Biochemist: How does a binder hold a surface that is greasy in the middle and polar at its edges? The target is a Roadblock/LAMTOR2 domain-containing protein from Flavobacteriales. Its site centres on a helix presenting Ala39, Met40, Met43 and Met47, with Lys46 and Glu50 alongside. Gly35 and Asn36 lie at one end, and Asp22, Ile24 and Tyr33 are close by.
Target sequence: MVDLNILVAETGADSGLIFSIDGILIESYNLEYDGNVAAMIGMILKMSLELSEDLNKGDLKQLMIKNCDGIVVANKDHNDNCIALLSKDLSKMGLLLRKMDTIFNN
The binder is a nanobody, numbered sequentially along the chain shown, as is the target.
Starting nanobody: EVQLVESGGGLVQTGGSLRLSCTASGSISSFSYLGWYRQVPGTQYELVAGILGETLTYYEDSVKGRFTISRDNAKNTLYLQMNSLKPEDTGMYYCAGASRSSPNLSWGQGTQVTVSS

Folding the sequences together gives this model.
Amino acid sequence: MVDLNILVAETGADSGLIFSIDGILIESYNLEYDGNVAAMIGMILKMSLELSEDLNKGDLKQLMIKNCDGIVVANKDHNDNCIALLSKDLSKMGLLLRKMDTIFNN
Amino acid sequence: EVQLVESGGGLVQTGGSLRLSCTASGSISSFSYLGWYRQVPGTQYELVAGILGETLTYYEDSVKGRFTISRDNAKNTLYLQMNSLKPEDTGMYYCAGASRSSPNLSWGQGTQVTVSS
């Protein structure tokens, strides 16, 4: 089990959550409306997976939402366990992406 | 705090149909996300169908083409039309939603759907 407190600290994220792809929250760190966020990201991941399959791009590994004032990075593994990290600091994008790739490839 | 109440479950034979309803105690239009989940006791909840906003829908692969989620803001109700039912659709069905007025997902009490062979 990934330690969410450590992951948030290592990536410089502001908050994070662990959830199933069905949108069921398992754990969160420093996030209001955590159950709502889990449900919405889970639905977005499911739709993204459908698109990736329709385009023959293989299994979905990572989703990034880049906004004017923040970023959301969400990864899933082969068992549909998901982690999402959120940051208001766009300069953290590279670190977020790399650390999440490392965790989901180990 | 908005409450969600499911109805419409029951016993039905394979190939039959049921229509589940979920009525909100407040305005259903306050929900940015609504979904139907199911569970067999001792298992994890499974998202069956979801609706984001008014029109963006998602269906789990096992129910595509058989189930239809819809919302009727005038009747303050979320629906799940379930056609061509199979024994594996048996379970307790819950509606749940994300509202800006609550920090947590709102859940109903559930309605039992049993599909006999």
């Amino acid at each position: 089990m990934v330690d969410l407190n450590i992951l948030v600290a290592e990536t410089g994220a502001d908050s994070g959550l662990i959830f199933s792809i069905d949108g069921i929250l398992i754990e969160s760190y420093n996030l209001e409306y955590d159950g709502n966020v889990a449900a919405m990201i889970g639905m977005i991941l499911k739709m993204s997976l459908e698109l990736s399959e329709d385009l023959n791009k293989g299994d979905l590994k990572q989703l990034m939402i880049k906004n004017c004032d923040g970023i959301v990075v969400a990864n899933k593994d082969h068992n549909d366990n998901c982690i999402a990290l959120l940051s208001k600091d766009l300069s953290k994008m590279g670190l977020l992406l790399r650390k999440m790739d490392t965790i989901f490839n180990n | 705090e908005v409450q969600l109440v499911e109805s419409g479950g029951g016993l039905v034979q394979t190939g039959g149909s049921l229509r589940l309803s979920c009525t909100a105690s407040g305005s259903i239009s306050s929900f940015s996300y609504l979904g139907w989940y199911r569970q067999v006791p001792g298992t994890q909840y499974e998202l069956v169908a979801g609706i984001l906003g008014e029109t963006l829908t998602y269906y789990e692969d096992s129910v595509k083409g058989r189930f239809t989620i819809s919302r009727d803001n005038a009747k303050n109700t979320l629906y799940l039309q379930m056609n061509s039912l199979k024994p594996e659709d048996t379970g307790m069905y819950y509606c749940a939603g994300a509202s800006r007025s609550s920090p947590n997902l709102s859940w109903g009490q559930g309605t039992q759907v049993t599909v006999s062979s």
What holds it there?

Structural biologist: These structures and binding effects all come from computation; nobody has measured them. In the starting model, the nanobody's Tyr33 in CDR1 covers target Ala39 and Met43. In CDR2, Leu52 meets Met40 and Met43, while Tyr58 lies along Met43, Lys46, Met47 and Glu50. In CDR3, Leu105 touches Ala39, and its backbone hydrogen-bonds to Asn36. Framework Lys64 forms a salt bridge with Glu50.

Biochemist: Trial 1 is Ile51Val/Leu52Met/Tyr58Ile/Pro103Asn, three changes in CDR2 and one in CDR3. What happens?

Structural biologist: Predicted binding is about the same, so the start remains the best design so far. Met52 still covers target Met40 and Met43, Ile58 keeps all four of Tyr58's neighbours, and Asn103 stays against Tyr33. Val51 only grazes Met43, as Ile51 did. The likely reason is that one greasy side chain replaces another at three of the four positions.

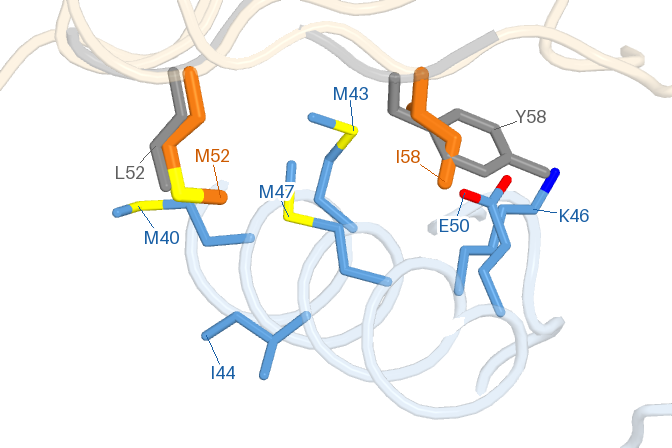
Tyr58Ile and Leu52Met near target Met40, Met43, Lys46, Met47 and Glu50, with the old side chains gray, the new ones orange and the target's residues blue. Dashes in these pictures mark polar contacts in a single prediction; some don't hold up in repeat predictions, and the text doesn't count them.

Biochemist: Trial 2 is Tyr33Leu/Tyr58Trp/Leu105Tyr, one change in each CDR. How does it fare?

Structural biologist: It is expected to be a far stronger binder, and all three changes are carried forward. Leu33 now reaches target Met40 as well as Ala39 and Met43. Trp58 keeps Met43, Lys46 and Met47 and gains a hydrogen bond to Glu50. Tyr105 adds Gly35 to Ala39 while its backbone still bonds to Asn36. Trp58 probably helps by pairing a broad aromatic surface with a polar group, but the three changes came together, so none can claim the gain.

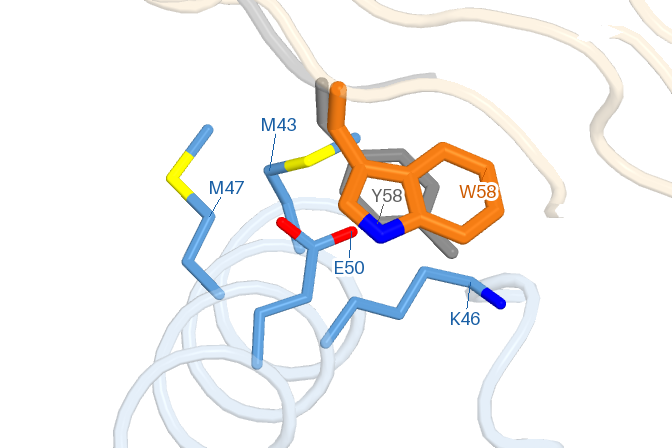
Tyr58Trp beside target Met43, Lys46, Met47 and Glu50.

Biochemist: Trial 3 tests Leu33Asp/Leu56Phe/Trp58Gln/Arg100Lys on that design. Leu56 touches target Met47, and Arg100 only brushes Tyr33. What is the result?

Structural biologist: The modelled interface deteriorates badly, and the changes are dropped. No reliable placement emerges for the variant, so its new contacts can't be read. One plausible problem is Asp33, which would set a negative charge where Leu33 had met Ala39, Met40 and Met43.

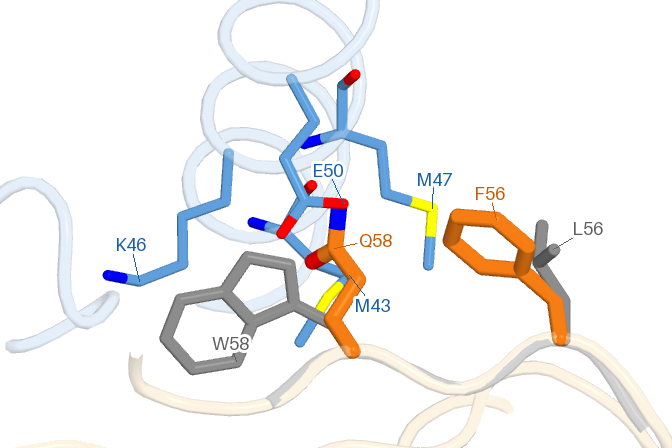
Trp58Gln and Leu56Phe, laid onto the earlier design's pose, near target Met43, Lys46, Met47 and Glu50.

Biochemist: Trial 4 is Gly50Asn/Leu56Met/Ser102Pro. Gly50 has almost no contact, while Ser102 hydrogen-bonds through its backbone to target Asn36. Does the exchange pay?

Structural biologist: It comes out level, so the best design so far stays as it was. Asn50 now rests against Met43, but Met56 loses Met47 and Pro102 has no lasting contact. The nanobody's Trp107 also leaves Ile24. Gains and losses may simply offset each other.

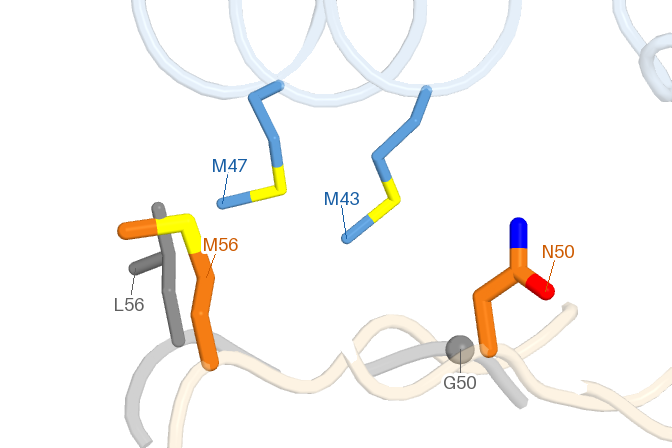
Leu56Met and Gly50Asn near target Met43 and Met47.

Biochemist: Trial 5 is Leu33Met/Thr57Met/Pro103Tyr/Tyr105Arg. What does this set do?

Structural biologist: It is expected to be a weaker binder, and nothing is kept. Met33 holds only Met43, losing Ala39 and Met40. Tyr103 reaches Glu32 as well as Tyr33, and Met57 still just skims Met47. Arg105 lies along Gly35, Asn36 and Ala39, but the backbone hydrogen bond to Asn36 is gone. Putting a charged side chain beside Ala39 may be part of the cost.

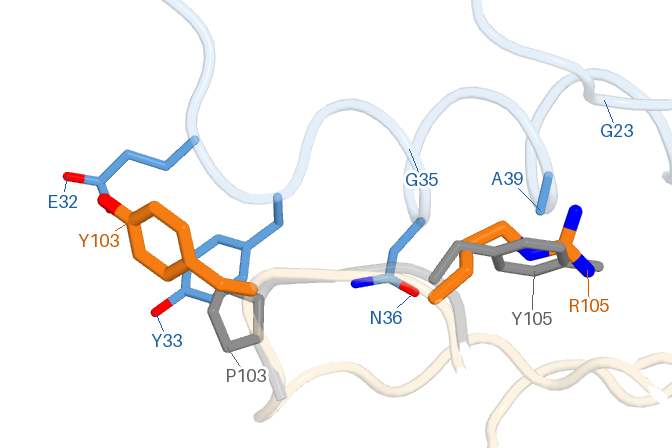
Tyr105Arg and Pro103Tyr near target Gly23, Glu32, Tyr33, Gly35, Asn36 and Ala39.

Biochemist: Trial 6 is Ser30Asp/Gly50Asn/Ser102Pro/Asn104Lys. Two of these appeared in trial 4; here Leu56 stays. What changes?

Structural biologist: The modelled interface improves, and all four changes are carried forward. Asn50 again settles on target Met43. Pro102 again gives up the backbone bond to Asn36, and Trp107 again leaves Ile24. Asp30 has no lasting contact, and Lys104 only skims Asn36, so the contacts don't explain the gain. Nor can it be assigned: compared with trial 4, this set adds Asp30 and Lys104 and also keeps Leu56.

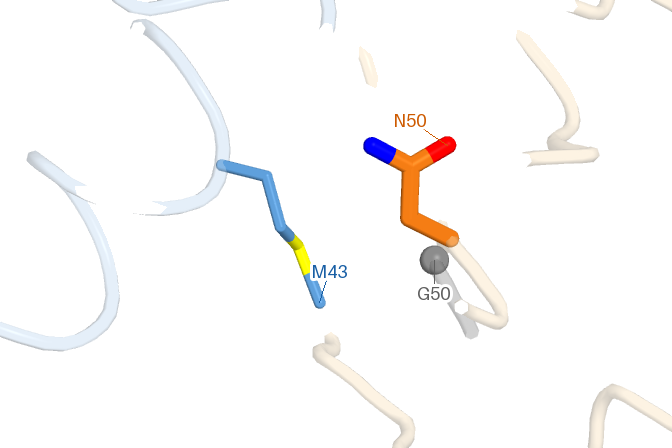
Gly50Asn beside target Met43.

Biochemist: Trial 7 is Ser32Gln/Asn50Arg/Leu52Phe/Pro103Val. Ser32 just reaches target Met40, and Leu52 lies against it. How does it do?

Structural biologist: It is expected to be a far weaker binder, so the trial 6 design stands. The prediction finds no dependable position for the variant. Arg50 would bring a full charge to Met43, which is a reasonable suspect, though any of the four could be responsible.

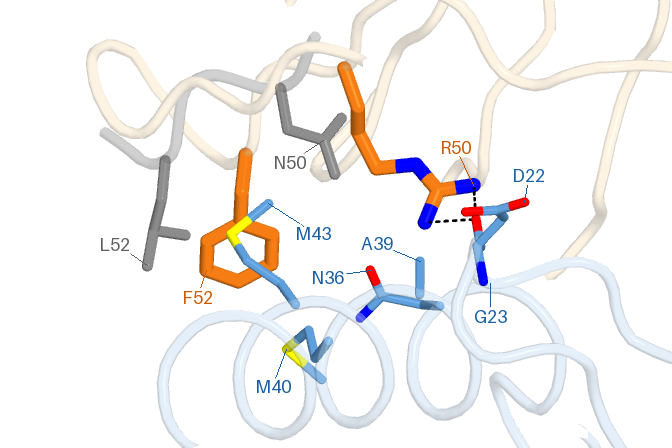
Asn50Arg and Leu52Phe near target Asp22, Gly23, Asn36, Ala39, Met40 and Met43.

Biochemist: Trial 8, Trp58Tyr/Lys104Asn/Tyr105Leu, puts the starting residues back at three positions. What follows?

Structural biologist: Predicted binding falls sharply, and the changes are rejected. Tyr58 still covers Met43, Lys46, Met47 and Glu50, but its hydrogen bond goes to Lys46 instead of Glu50. Asn104 gains a backbone bond to Asn36. Leu105 keeps only Gly35, losing Asn36, Ala39 and its own backbone bond, and Ala98 leaves Asn36. The smaller, non-aromatic Leu105 probably covers less of this end of the site.

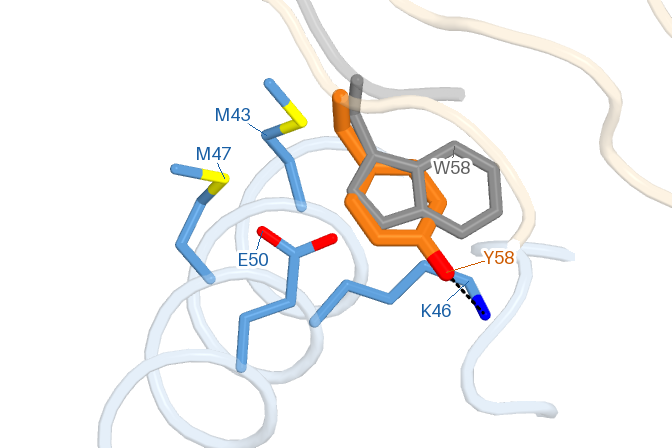
Trp58Tyr near target Met43, Lys46, Met47 and Glu50.

Biochemist: Trial 9 is Leu56Phe/Ala98Gln/Pro103Gly/Tyr105Leu. Can a longer polar residue at 98 work alongside Leu105?

Structural biologist: Not in this set, which is expected to be a weaker binder and is dropped. The nanobody shifts on the target. Gln98 hydrogen-bonds to the backbone of Gly23, Leu25 and Gly35, and Gly103 bonds through its backbone to Asp34. Against that, Leu105 moves to Ile24, Leu33 loses Met40, and Tyr37 loses both its bond to the Asp22 backbone and its hold on Ile24. The new polar contacts seem not to repay what the shift costs.

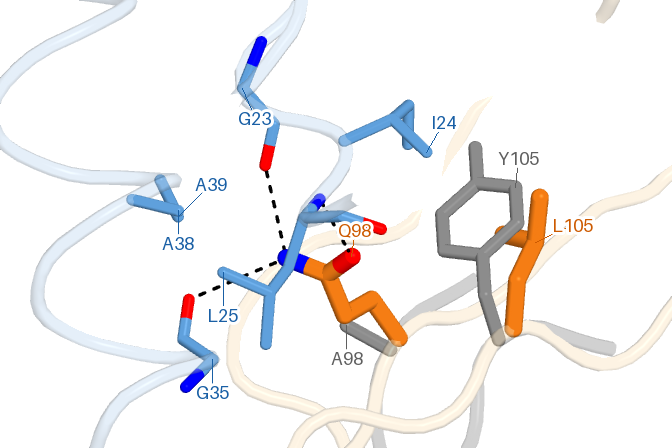
Ala98Gln and Tyr105Leu near target Gly23, Ile24, Leu25, Gly35, Ala38 and Ala39, with the old binder laid onto the new pose.

Biochemist: Trial 10 is Pro103Asn/Lys104Gly/Tyr105Met, all in CDR3. What does the model show?

Structural biologist: A much weaker predicted binder, so nothing carries over. Asn103 stays on Tyr33 and gains hydrogen bonds to Asp34 and to the backbone of Gly35 and Asn36. Met105, however, only grazes Gly23 and Ala39, and the backbone bonds from 105 and Ser99 to Asn36 disappear. Losing the aromatic side chain at 105 may outweigh the added polar contacts.

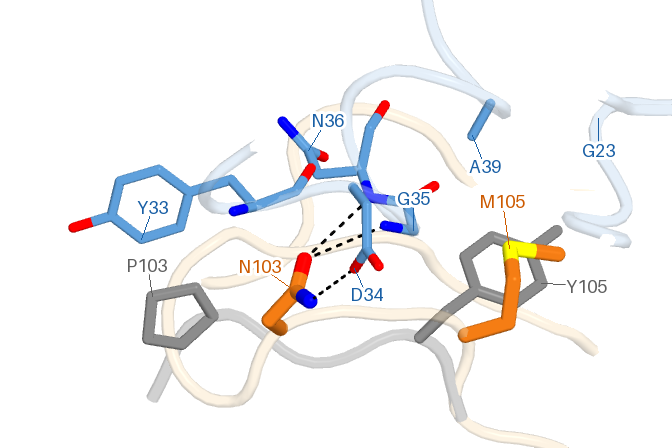
Pro103Asn and Tyr105Met near target Gly23, Tyr33, Asp34, Gly35, Asn36 and Ala39, with the old binder laid onto the new pose.

Biochemist: Trial 11 is Leu33Phe/Lys104Asn/Tyr105Leu. Does an aromatic residue at 33 suit Ala39 and Met40?

Structural biologist: This set doesn't: the modelled interface deteriorates greatly, and the best design so far is unchanged. With no trustworthy arrangement to inspect, Phe33 can't be judged alone. Leu105 again gives up Tyr105's aromatic ring, which may contribute.

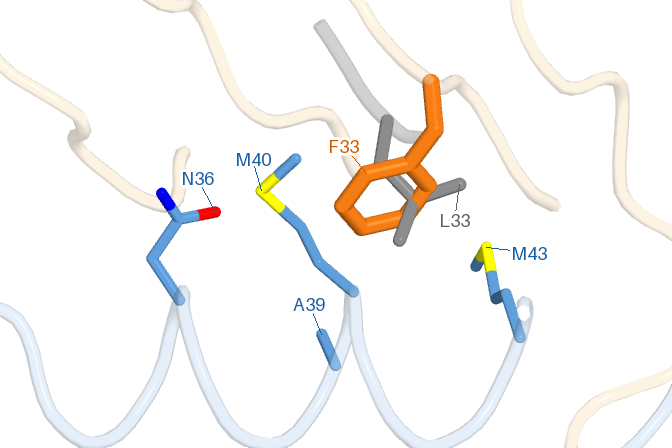
Leu33Phe near target Asn36, Ala39, Met40 and Met43.

Biochemist: Trial 12 is Ser32Lys/Trp58Pro/Tyr105Ile. What becomes of the two aromatic positions?

Structural biologist: Predicted binding drops severely, and the set is discarded. The variant's position is too uncertain to list contacts. Pro58 and Ile105 both remove aromatic surface, from the Met43 and Met47 side and from the Gly35 and Ala39 side, which is a likely weakness.

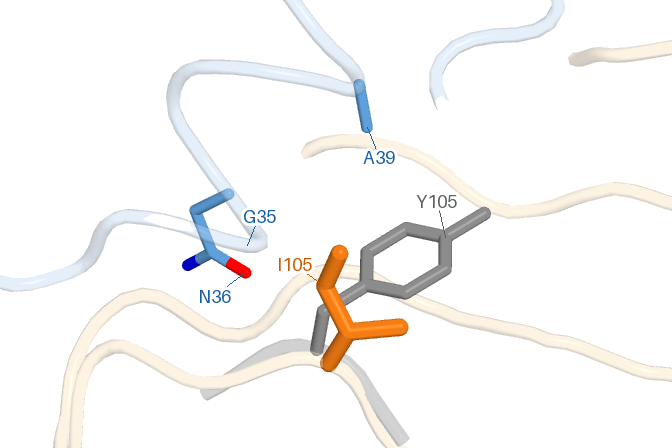
Tyr105Ile, laid onto the earlier design's pose, near target Gly35, Asn36 and Ala39.

Biochemist: Trial 13 is Trp58Lys/Lys104His/Tyr105Met. Could Lys58 make use of target Glu50?

Structural biologist: The prediction gives no sign of it; this is expected to be a far weaker binder, and Trp58 stays. The variant has no well-defined pose. Lys58 might attract Glu50, but it would also bring a positive charge near target Lys46 and lose Trp58's broad surface.

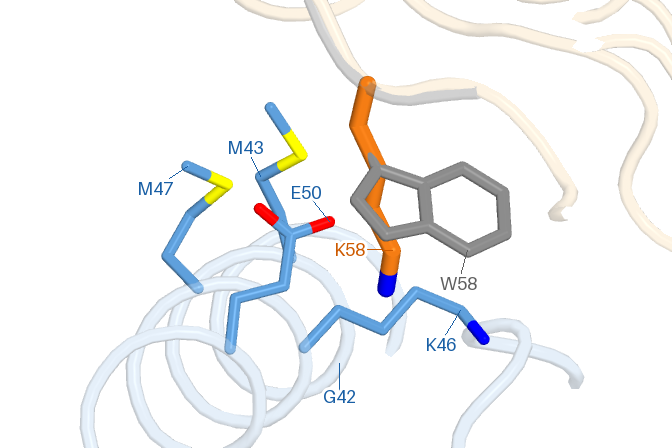
Trp58Lys, laid onto the earlier design's pose, near target Gly42, Met43, Lys46, Met47 and Glu50.

Biochemist: Trial 14 is Leu33Ile/Leu56Ile/Tyr105Ile. All three new residues are greasy. Is that enough?

Structural biologist: Apparently not: the modelled interface becomes much worse, and the changes are left behind. Its geometry is unresolved. Ile33 and Ile56 match leucine in size and polarity, so Ile105, which lacks an aromatic ring, is the more obvious suspect, though still unproven.

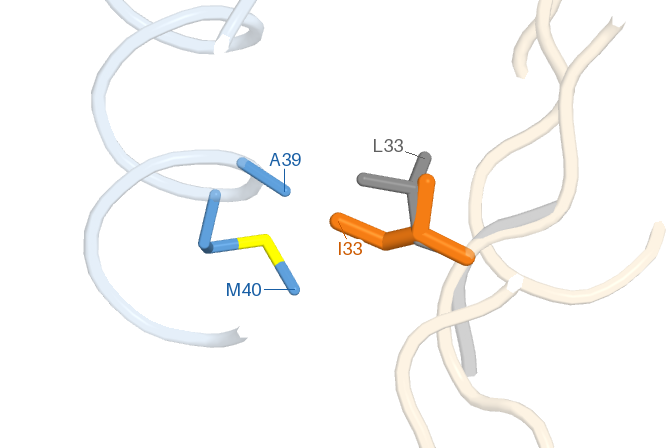
Leu33Ile, laid onto the earlier design's pose, near target Ala39 and Met40.

Biochemist: Trial 15 is Thr57Val/Ala98Ile/Tyr105His. Histidine is aromatic too, so what happens?

Structural biologist: Predicted binding is far weaker, and the set is rejected. His105 keeps Gly35 and the backbone bond to Asn36, but no longer covers Asn36 or Ala39. Ile98 adds Met40 to Asn36, and Val57 brushes Met43 and Met47. Histidine's smaller, more polar ring may suit Ala39 less well than tyrosine's.

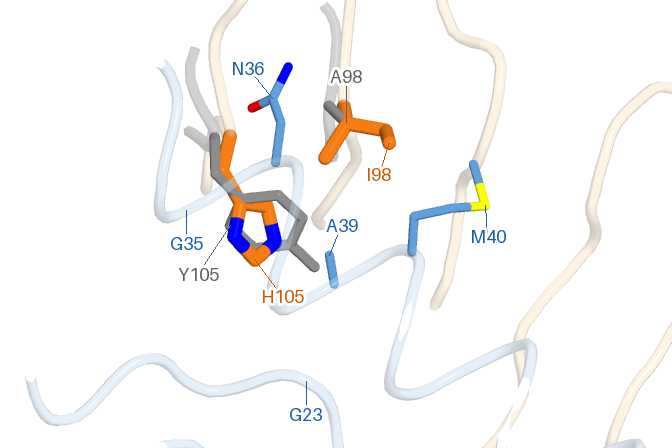
Tyr105His and Ala98Ile near target Gly23, Gly35, Asn36, Ala39 and Met40.

Biochemist: Trial 16 is Leu52Val/Ala98Gln/Pro103Val/Tyr105Ser. What is the outcome?

Structural biologist: It is expected to be a much weaker binder, so the best design so far holds. The model doesn't define where the variant sits. Ser105 is small and polar, and would probably leave much of Tyr105's surface on Gly35, Asn36 and Ala39 unfilled.

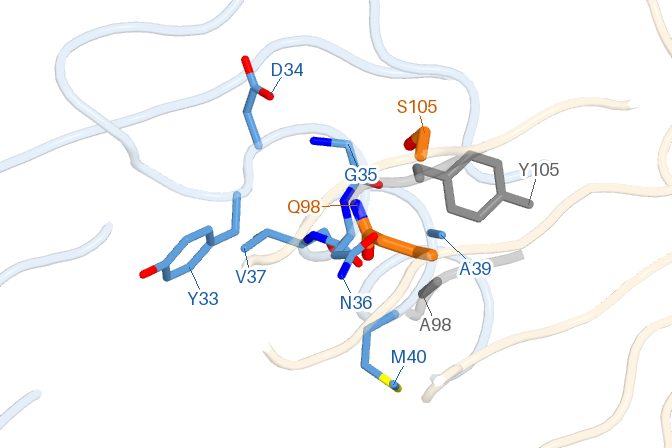
Tyr105Ser and Ala98Gln, laid onto the earlier design's pose, near target Tyr33, Asp34, Gly35, Asn36, Val37, Ala39 and Met40.

Biochemist: Trial 17 is Trp58Phe/Ala98Leu/Pro103Met, with Tyr105 left in place. Does phenylalanine do tryptophan's job?

Structural biologist: Not in this company: the modelled interface deteriorates strongly, and none of the three is kept. The contacts are too uncertain to interpret. Phe58 is aromatic but smaller, and its side chain can't form Trp58's hydrogen bond to Glu50, a plausible part of the loss.

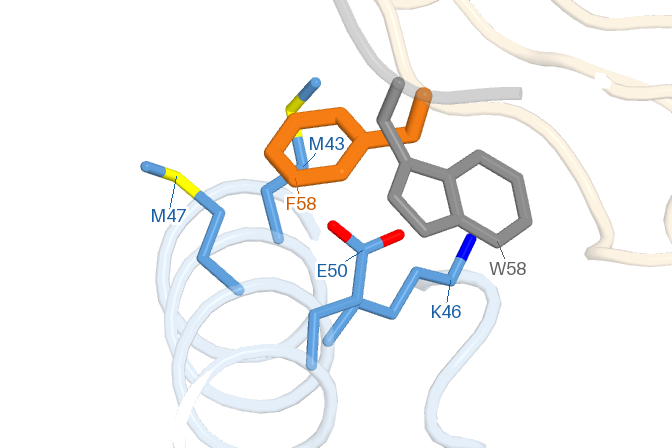
Trp58Phe near target Met43, Lys46, Met47 and Glu50.

Biochemist: Trial 18 is Asn50Asp/Ser99Pro/Pro103Val/Lys104Met. Ser99 bonds through its backbone to target Asn36. What happens here?

Structural biologist: Predicted binding collapses by a wide margin, and the changes are dropped. Again the pose can't be trusted. Asp50 would put a negative charge against Met43, where neutral Asn50 fits, but the other three changes may matter as much.

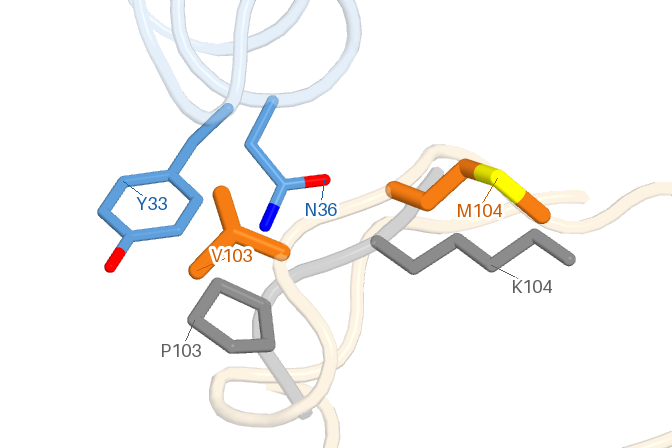
Pro103Val and Lys104Met, laid onto the earlier design's pose, near target Tyr33 and Asn36.

Biochemist: Which design stands at the end?

Structural biologist: The trial 6 design, expected to be a far stronger binder than the start, with moderate confidence in its modelled interface. It carries Ser30Asp/Tyr33Leu/Gly50Asn/Tyr58Trp/Ser102Pro/Asn104Lys/Leu105Tyr.
Final nanobody: EVQLVESGGGLVQTGGSLRLSCTASGSISDFSLLGWYRQVPGTQYELVANILGETLTWYEDSVKGRFTISRDNAKNTLYLQMNSLKPEDTGMYYCAGASRSPPKYSWGQGTQVTVSS

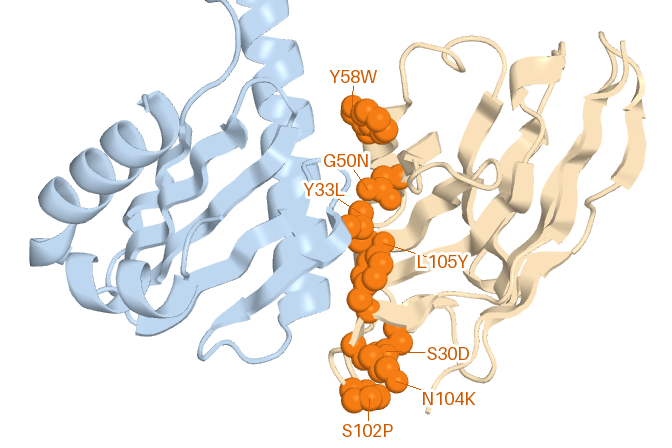
The whole final complex, with the target pale blue, the binder pale orange and the side chains that differ from the start shown as orange spheres.

Biochemist: So what does this target want from a binder?

Structural biologist: The predictions favor a broad aromatic residue at 58, able to cover Met43, Lys46 and Met47 and to hydrogen-bond to Glu50. Tryptophan is the best found; sets replacing it with Gln, Tyr, Pro, Lys or Phe all fare far worse. At 105 they favor tyrosine, against Gly35, Asn36 and Ala39. Every set that replaces it, whether with a greasy, charged or small polar residue or with histidine, is predicted to be weaker.

Biochemist: And the smaller positions?

Structural biologist: Leucine at 33 suits Ala39 and Met40, and Asn50 sits well on Met43, where sets with Arg or Asp fail. Leu52 on Met40, Ala98 on Asn36 and Pro103 on Tyr33 are best left alone, since no change there brings a predicted gain. Keep the backbone bond from Ser99 to Asn36, and the framework contacts of Tyr37 and Leu47 with Asp22 and of Lys64 with Glu50. Avoid placing charge against the methionines, or trading aromatic cover for extra hydrogen bonds. These lessons stay tentative, because every trial combines several changes and no position is tested alone.